Target, a bacterial C_GCAxxG_C_C family protein: MTKTEKALENFGNYNCCQVIINAFAEELNLNMDTALKISSGFGGGMTKAEVCGAVSGACMAISLKHGSADWENLESKEKVKKSVNKFMNEFIEKHGSCTCKGLLGYDKSTEEGAKIIKEKELGEKLCPGFIESAIKIAEDII

Starting minibinder, 72 residues: GKSPEEVLRELEQNRGKYPKKYKGRFGLLEIHLYEAVAKGDEKAIEETLRKIRALYPEMMAEIREEEAKILQ

The two are predicted to dock like this:
């Protein structure tokens, strides 16, 4: 199975950020208990329809690949900034936004927005594509 | 067989009915098929239809296993 197919099997049980982290788990050799706990707060655009969980998950995966715990490692710091910037630019160019509200057209954190999203099935209709894009763009960077 | 537009209508009608494990995977194929049809991309249409036809038996086999458990 591809990373995208594996991620989409978990969609519905995990939030979008957890789904992305899980898709890169083997390649990044992650401690999954820690990775899933950290990413658990990023669903629904951090519960406020802000940055899409698939976007934040991809940025976490990029950071795990290219980052360094050594704050004096300037090469790693610059690599992460460039890589995240490249990801964000490509994702926004393709989809017009990086936020849950911008991508779905309604604010999921409000009762009114959540009702419309559910009625129109916007999560089911749109989010698989955002997950695929996040994975494919991140694969070329990681 | 069915036209791509007919398949898209069926995917829309069944969207809420798929088991959780398959909802995202069918959702992505619906997106791909819709985009391929909009572009008139015959190669992408054929490939996407092939993937839908392959995924459906996988799902149905799992549903049959679940039905067998209920009847025991």
């Amino acid at each position: 199975m591809t990373k995208t197919e594996k991620a989409l099997e978990n969609f519905g049980n995990y939030n979008c950020c957890q789904v992305i982290i899980n898709a890169f788990a083997e390649e990044l050799n992650l401690n999954m208990d820690t990775a899933l706990k950290i990413s658990s707060g990023f669903g629904g655009g951090m519960t406020k329809a802000e940055v899409c969980g698939a976007v934040s998950g991809a940025c976490m995966a990029i950071s795990l690949k290219h980052g360094s715990a050594d704050w004096e490692n300037l090469e790693s710091k610059e690599k992460v900034k460039k890589s995240v910037n490249k990801f964000m630019n490509e994702f926004i160019e393709k989809h017009g936004s990086c936020t849950c509200k911008g991508l779905l057209g309604y604010d999921k954190s409000t009762e009114e927005g959540a009702k419309i999203i559910k009625e129109k099935e916007l999560g089911e209709k749109l989010c698989p594509g955002f997950i695929e894009s996040a994975i494919k763009i991140a694969e070329d960077i990681i | 067989g069915k036209s791509p537009e007919e398949v898209l209508r069926e995917l829309e009608q069944n969207r809420g009915k798929y088991p959780k494990k398959y909802k995202g995977r069918f959702g992505l194929l619906e997106i791909h098929l819709y985009e391929a049809v909009a572009k008139g991309d015959e190669k992408a249409i054929e490939e996407t239809l092939r993937k839908i036809r392959a995924l459906y038996p996988e799902m149905m086999a799992e549903i049959r296993e679940e039905e067998a458990k209920i009847l025991q």

The site is a largely helical surface on which target Leu8 and Pro128 lie among the charged Glu9, Glu121, Glu124, Lys125 and Glu132. The binder meets it mainly through helix 2, with Arg15 contributing from helix 1. All structures and binding outcomes here are computed, not measured. Each design is compared with its parent, the best design so far.

## Design 1

K21N+L28W sharply decreases predicted affinity. In the parent, binder Lys21 rests against target Glu9, and binder Leu28 against target Leu8, Pro128 and Glu132. Tryptophan may be too bulky there, while asparagine removes a charge near Glu9, but no reliable complex emerges to separate these effects.

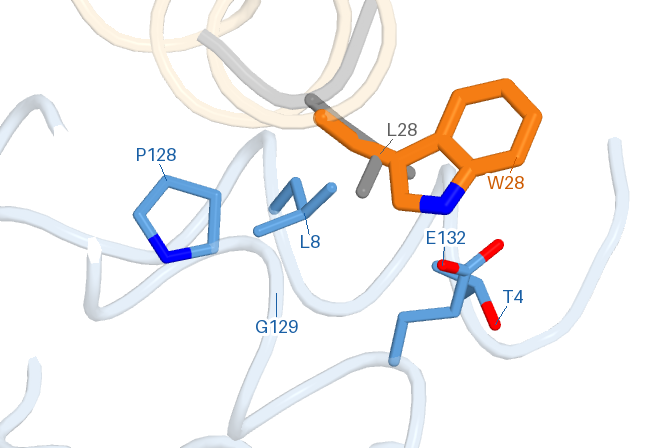
L28W overlaid on the parent's pose near Leu8, Pro128 and Glu132, with the old side chain gray, the new one orange and target residues blue. Here and below, any dashes link polar atoms that lie close in one sampled model; the description keeps to bonds found in a majority of the models.

## Design 2

With K20I+L28M, computed binding goes down steeply. Binder Lys20 only grazes target Phe11, Gly12 and Asn13. Methionine keeps position 28 hydrophobic, so leucine's branched shape may matter, although the binding mode is unresolved and K20I could contribute.

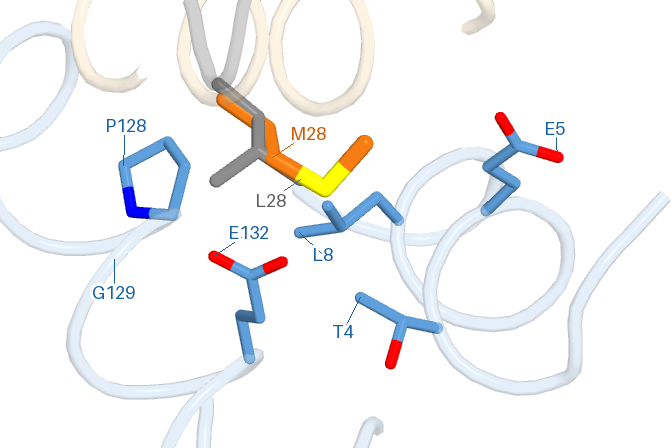
L28M beside target Leu8, Pro128 and Glu132.

## Design 3

R15N+H32N is predicted to be highly damaging. Binder Arg15 lies along target Glu121, Glu124 and Lys125, forming a salt bridge with Glu121, and binder His32 hydrogen-bonds to target Glu132. Short, neutral asparagines may preserve neither link, and the model cannot place the binder with confidence.

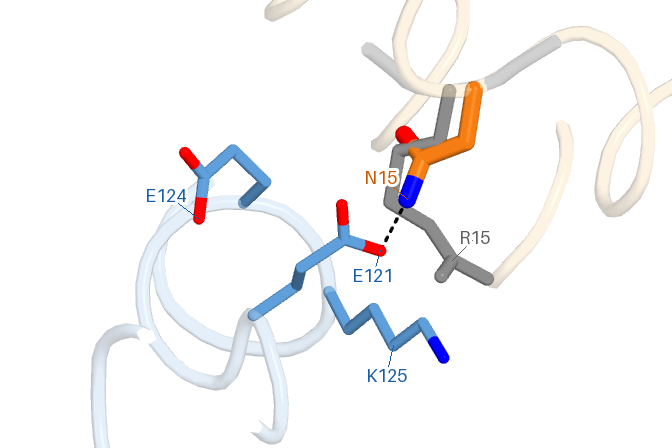
R15N beside target Glu121, Glu124 and Lys125.

## Design 4

Predicted affinity decreases greatly with G27A+L28R, leaving the pose uncertain. Alanine adds a methyl group where binder Gly27 skims target Glu124 and Pro128. Arginine could in principle pair with target Glu132, but probably brings its charge against nonpolar Leu8 and Pro128.

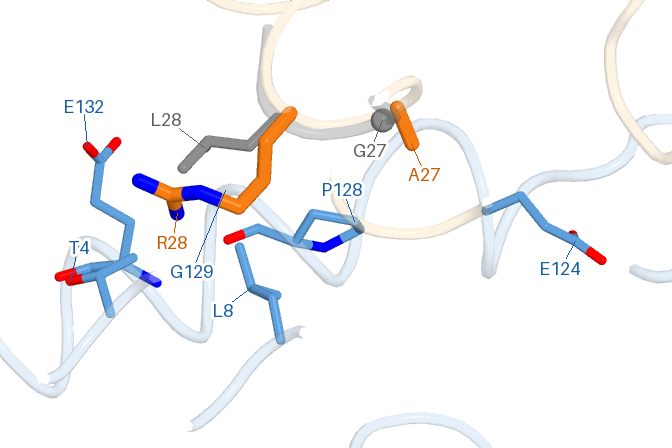
G27A+L28R overlaid on the parent's pose near target Leu8, Glu124, Pro128 and Glu132.

## Design 5

R25K+L28F sends computed binding far down. Lysine retains the charge that binder Arg25 uses to pair with target Glu9. Suspicion therefore falls more on the rigid ring at position 28, though no dependable structure confirms this.

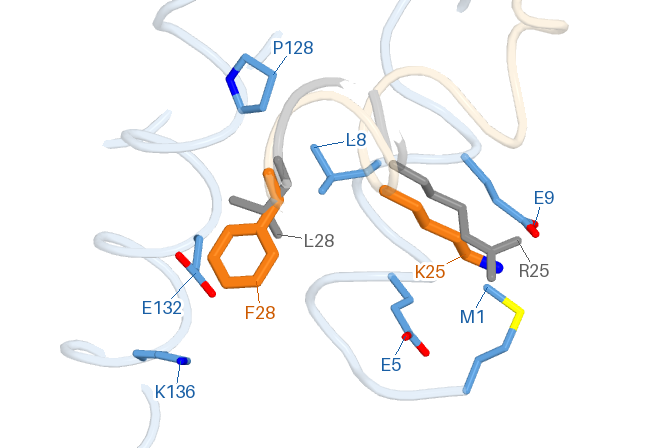
R25K+L28F overlaid on the parent's pose near target Leu8, Glu9, Pro128 and Glu132.

## Design 6

L28Y+I31N is predicted to be severely damaging, with no well-defined complex. Binder Ile31 normally sits against target Lys125 and Pro128. Making it polar while enlarging residue 28 plausibly disturbs both of the main contacts with Pro128.

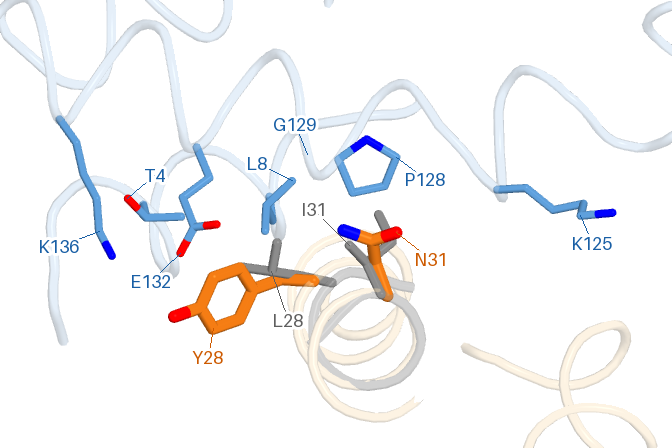
L28Y+I31N overlaid on the parent's pose near target Leu8, Lys125 and Pro128.

## Design 7

For R15L+R25Q, predicted affinity decreases. Binder Leu15 touches only target Glu124, and binder Gln25 lies against target Leu8 and Glu9, so both arginine salt bridges disappear. Binder Lys21 also leaves Glu9. A new bridge from binder Lys23 to Glu124 and added packing of binder His32 on target Glu132 apparently do not compensate.

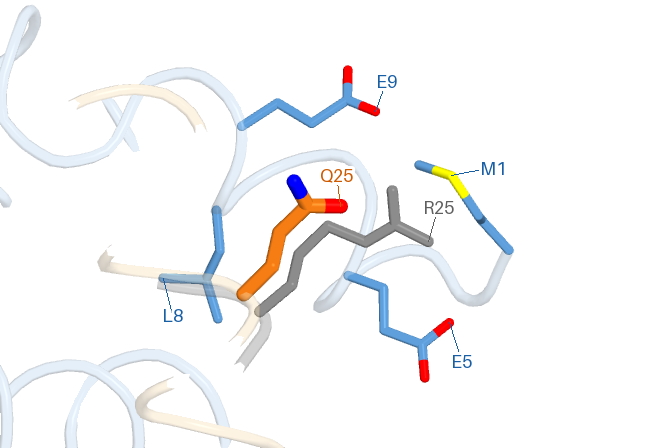
R25Q beside target Met1, Glu5, Leu8 and Glu9.

## Design 8

Computed binding goes down markedly with R15E+L28Q. The binder has no settled position, but both changes look unfavorable: Glu15 would face target Glu121 and Glu124, and Gln28 would bring a polar amide to target Leu8 and Pro128.

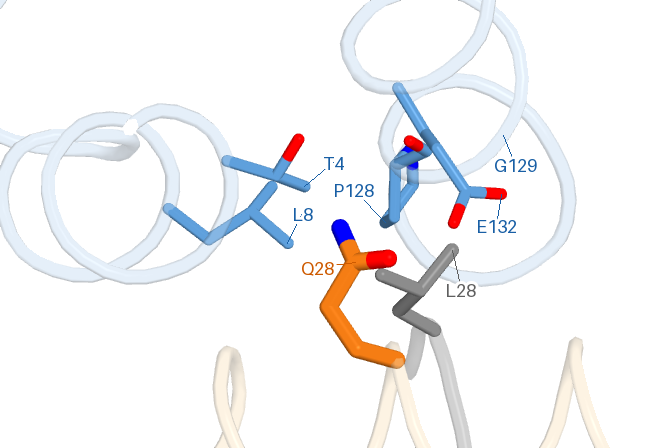
L28Q overlaid on the parent's pose near target Leu8, Pro128 and Glu132.

## Design 9

G24I+H32E brings a large decrease in predicted affinity and no trustworthy pose. Binder Gly24 lightly brushes target Leu8 and Pro128, where isoleucine may lack room. Glutamate at 32 replaces a hydrogen-bond partner of target Glu132 with a potentially repulsive charge.

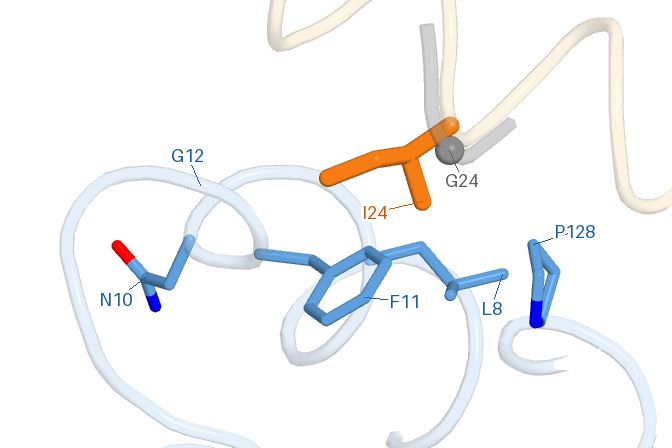
G24I overlaid on the parent's pose near target Leu8, Phe11 and Pro128.

## Design 10

G27I+K69E is predicted to be damaging. Binder Ile27 gains packing against target Glu124 and Pro128, and binder Lys23 pairs with Glu124. However, binder Ile31 loses Pro128, while binder Arg15 loses its packing on target Glu121 and Glu124 and approaches the like-charged Lys125. Residue 69 in helix 3 has no lasting target contact in either form, suggesting that bulk at 27 displaces its neighbors.

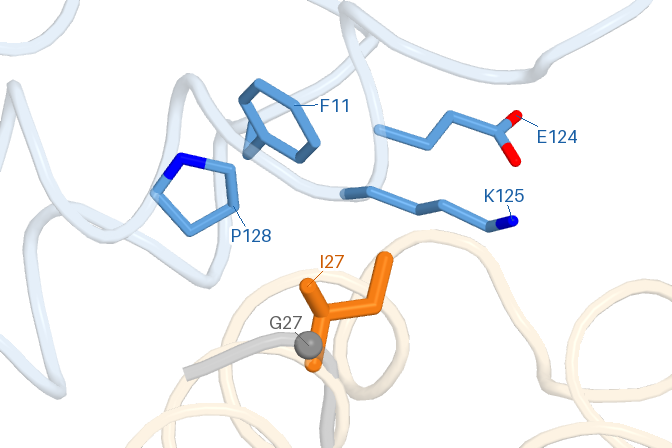
G27I beside target Phe11, Glu124, Lys125 and Pro128.

## Design 11

With R15Q+L28Q, computed binding goes down sharply and the docking is again uncertain. Neutral Gln15 avoids the repulsion possible in design 8 but cannot form a salt bridge with target Glu121. Binder position 28 again loses hydrophobic character.

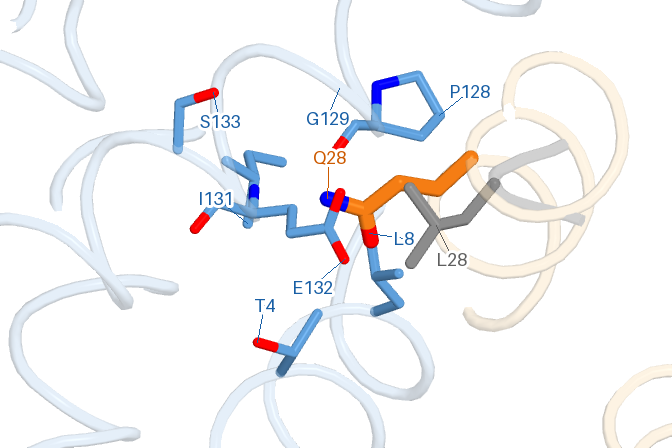
L28Q overlaid on the parent's pose near target Leu8, Pro128, Ile131 and Glu132.

## Design 12

Predicted affinity decreases steeply for R25L+L28F. Leucine cannot form the salt bridge to target Glu9, and no reliable pose is found. Design 5 fares similarly with a charge at 25, which points to the shared Phe28 without isolating it.

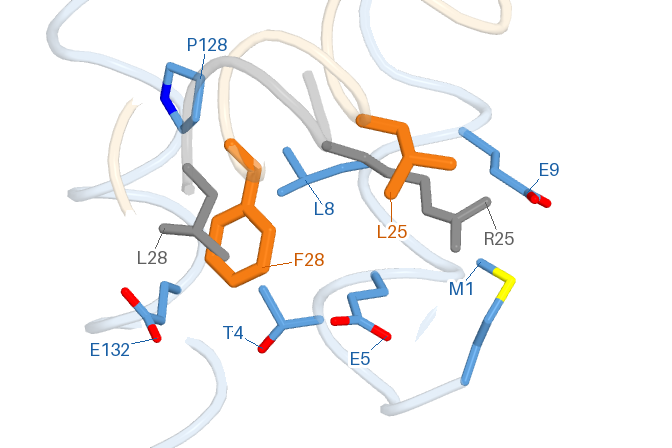
R25L+L28F beside target Glu5, Leu8, Glu9, Pro128 and Glu132.

## Design 13

R15E+R25Y is predicted to be strongly damaging, even with binder Leu28 intact. The complex is unresolved, but Glu15 may repel target Glu121 and Glu124, while tyrosine at 25 puts a bulky, neutral ring beside target Glu9.

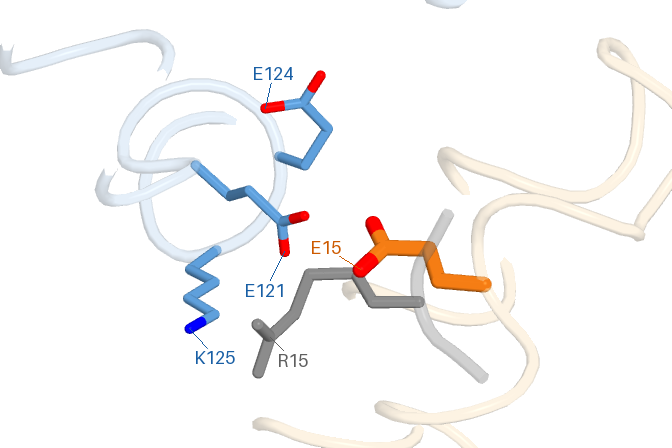
R15E beside target Glu121, Glu124 and Lys125.

## Design 14

With Y18R+Y22F, predicted affinity increases. Neither binder tyrosine has a persistent target contact. Arg18 now reaches from the loop to form a salt bridge with target Glu124, while Phe22 in helix 2 stays out of contact. Binder Lys20 and Lys23 gain packing on target Gly12 and Glu124, respectively, although binder Arg15 nears target Lys125. The new bridge is the likeliest benefit, but the substitutions are not tested separately. This design becomes the parent.

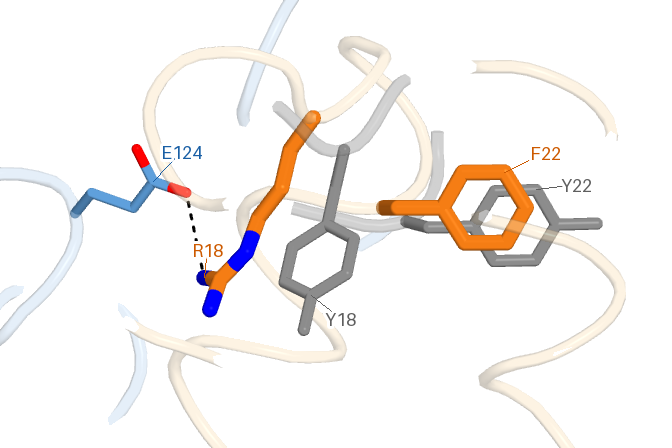
Y18R+Y22F with target Glu124.

## Design 15

Computed binding goes up with E12D+R25L. In the parent, binder Arg25 contacts target Met1, Leu8 and Glu9. Leu25 gives up the Glu9 salt bridge and the Leu8 contact, lying instead against Met1, Glu5 and Glu9. Its nonpolar surface may suit methionine and the carbon stems of the glutamates.

Binder Asp12 sits near the like-charged target Glu121, where Glu12 had no regular contact, so it offers no evident benefit. Both substitutions carry forward into the new parent.

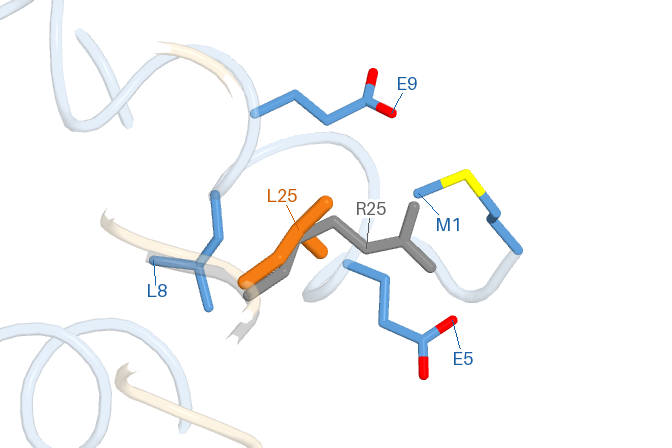
R25L beside target Met1, Glu5, Leu8 and Glu9.

## Design 16

K23S+L25V decreases predicted affinity. Binder Ser23 loses lysine's packing and salt bridge with target Glu124, and binder Arg18 loses its bridge to the same residue. The shorter Val25 touches target Leu8 and Glu9 but no longer Met1 or Glu5. Reduced reach at either position could explain the decline.

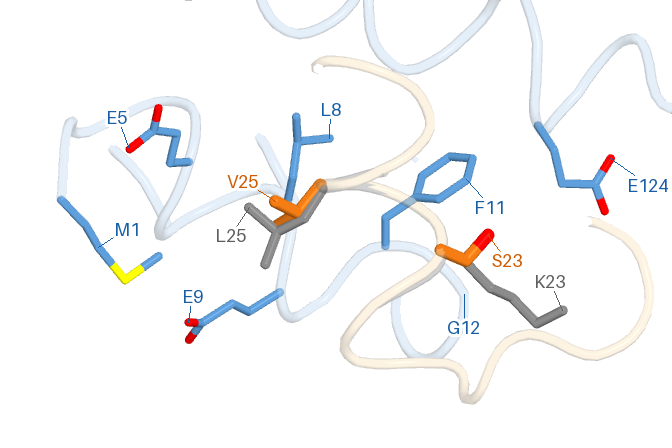
K23S+L25V beside target Met1, Glu5, Leu8, Glu9 and Glu124.

## Design 17

R15V+L25Y is predicted to be very damaging. Binder Val15 still touches target Glu121 and Glu124 but forms no salt bridge, and binder Tyr25 retains only target Glu5. At Glu124, the bridge from binder Arg18 and the packing from binder Lys23 are lost. New contacts from binder Asp12, the Gly16 backbone and Lys23 to target Lys125, Glu121 and Phe11, respectively, appear insufficient.

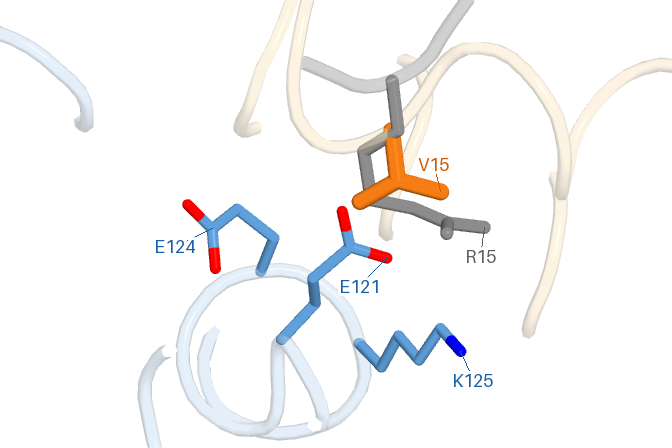
R15V beside target Glu121, Glu124 and Lys125.

## Final design

Design 15 is the best overall. It carries E12D+Y18R+Y22F+R25L, with a confidently modelled interface and much higher predicted affinity than the start.

Final sequence: GKSPEEVLRELDQNRGKRPKKFKGLFGLLEIHLYEAVAKGDEKAIEETLRKIRALYPEMMAEIREEEAKILQ

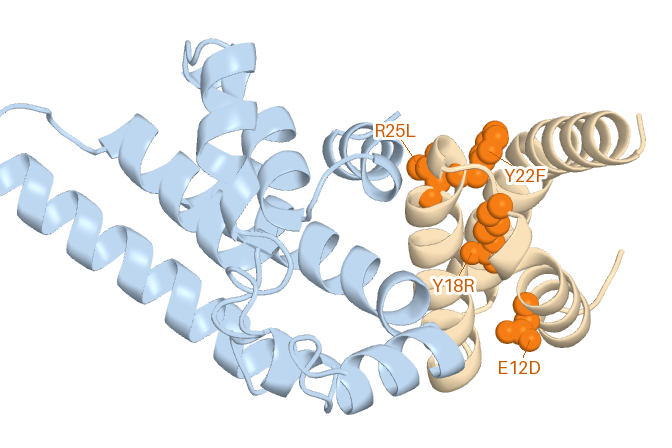
The final complex, with the target pale blue, the binder pale orange and side chains that differ from the start as orange spheres.

## What the target favors

The predictions favor a compact hydrophobic center on binder helix 2: Leu28 against target Leu8 and Pro128, Ile31 against Pro128, and glycines at 24 and 27. Beside it, binder His32 hydrogen-bonds to target Glu132. At binder position 25, leucine spans target Met1, Glu5 and Glu9, and the original salt bridge appears dispensable.

Around this center, long cationic side chains are favored. Binder Arg15 pairs with target Glu121, Arg18 and Lys23 with target Glu124, and Lys51 with target Glu5. Binder Lys20 adds packing on target Gly12 and Asn13.

The predictions argue against replacing binder Leu28 or Arg15, adding bulk at 24 or 27, using valine or tyrosine at 25, and placing acids at 15 or 32. Because every substitution is tested with a partner, these position-level preferences remain inferences.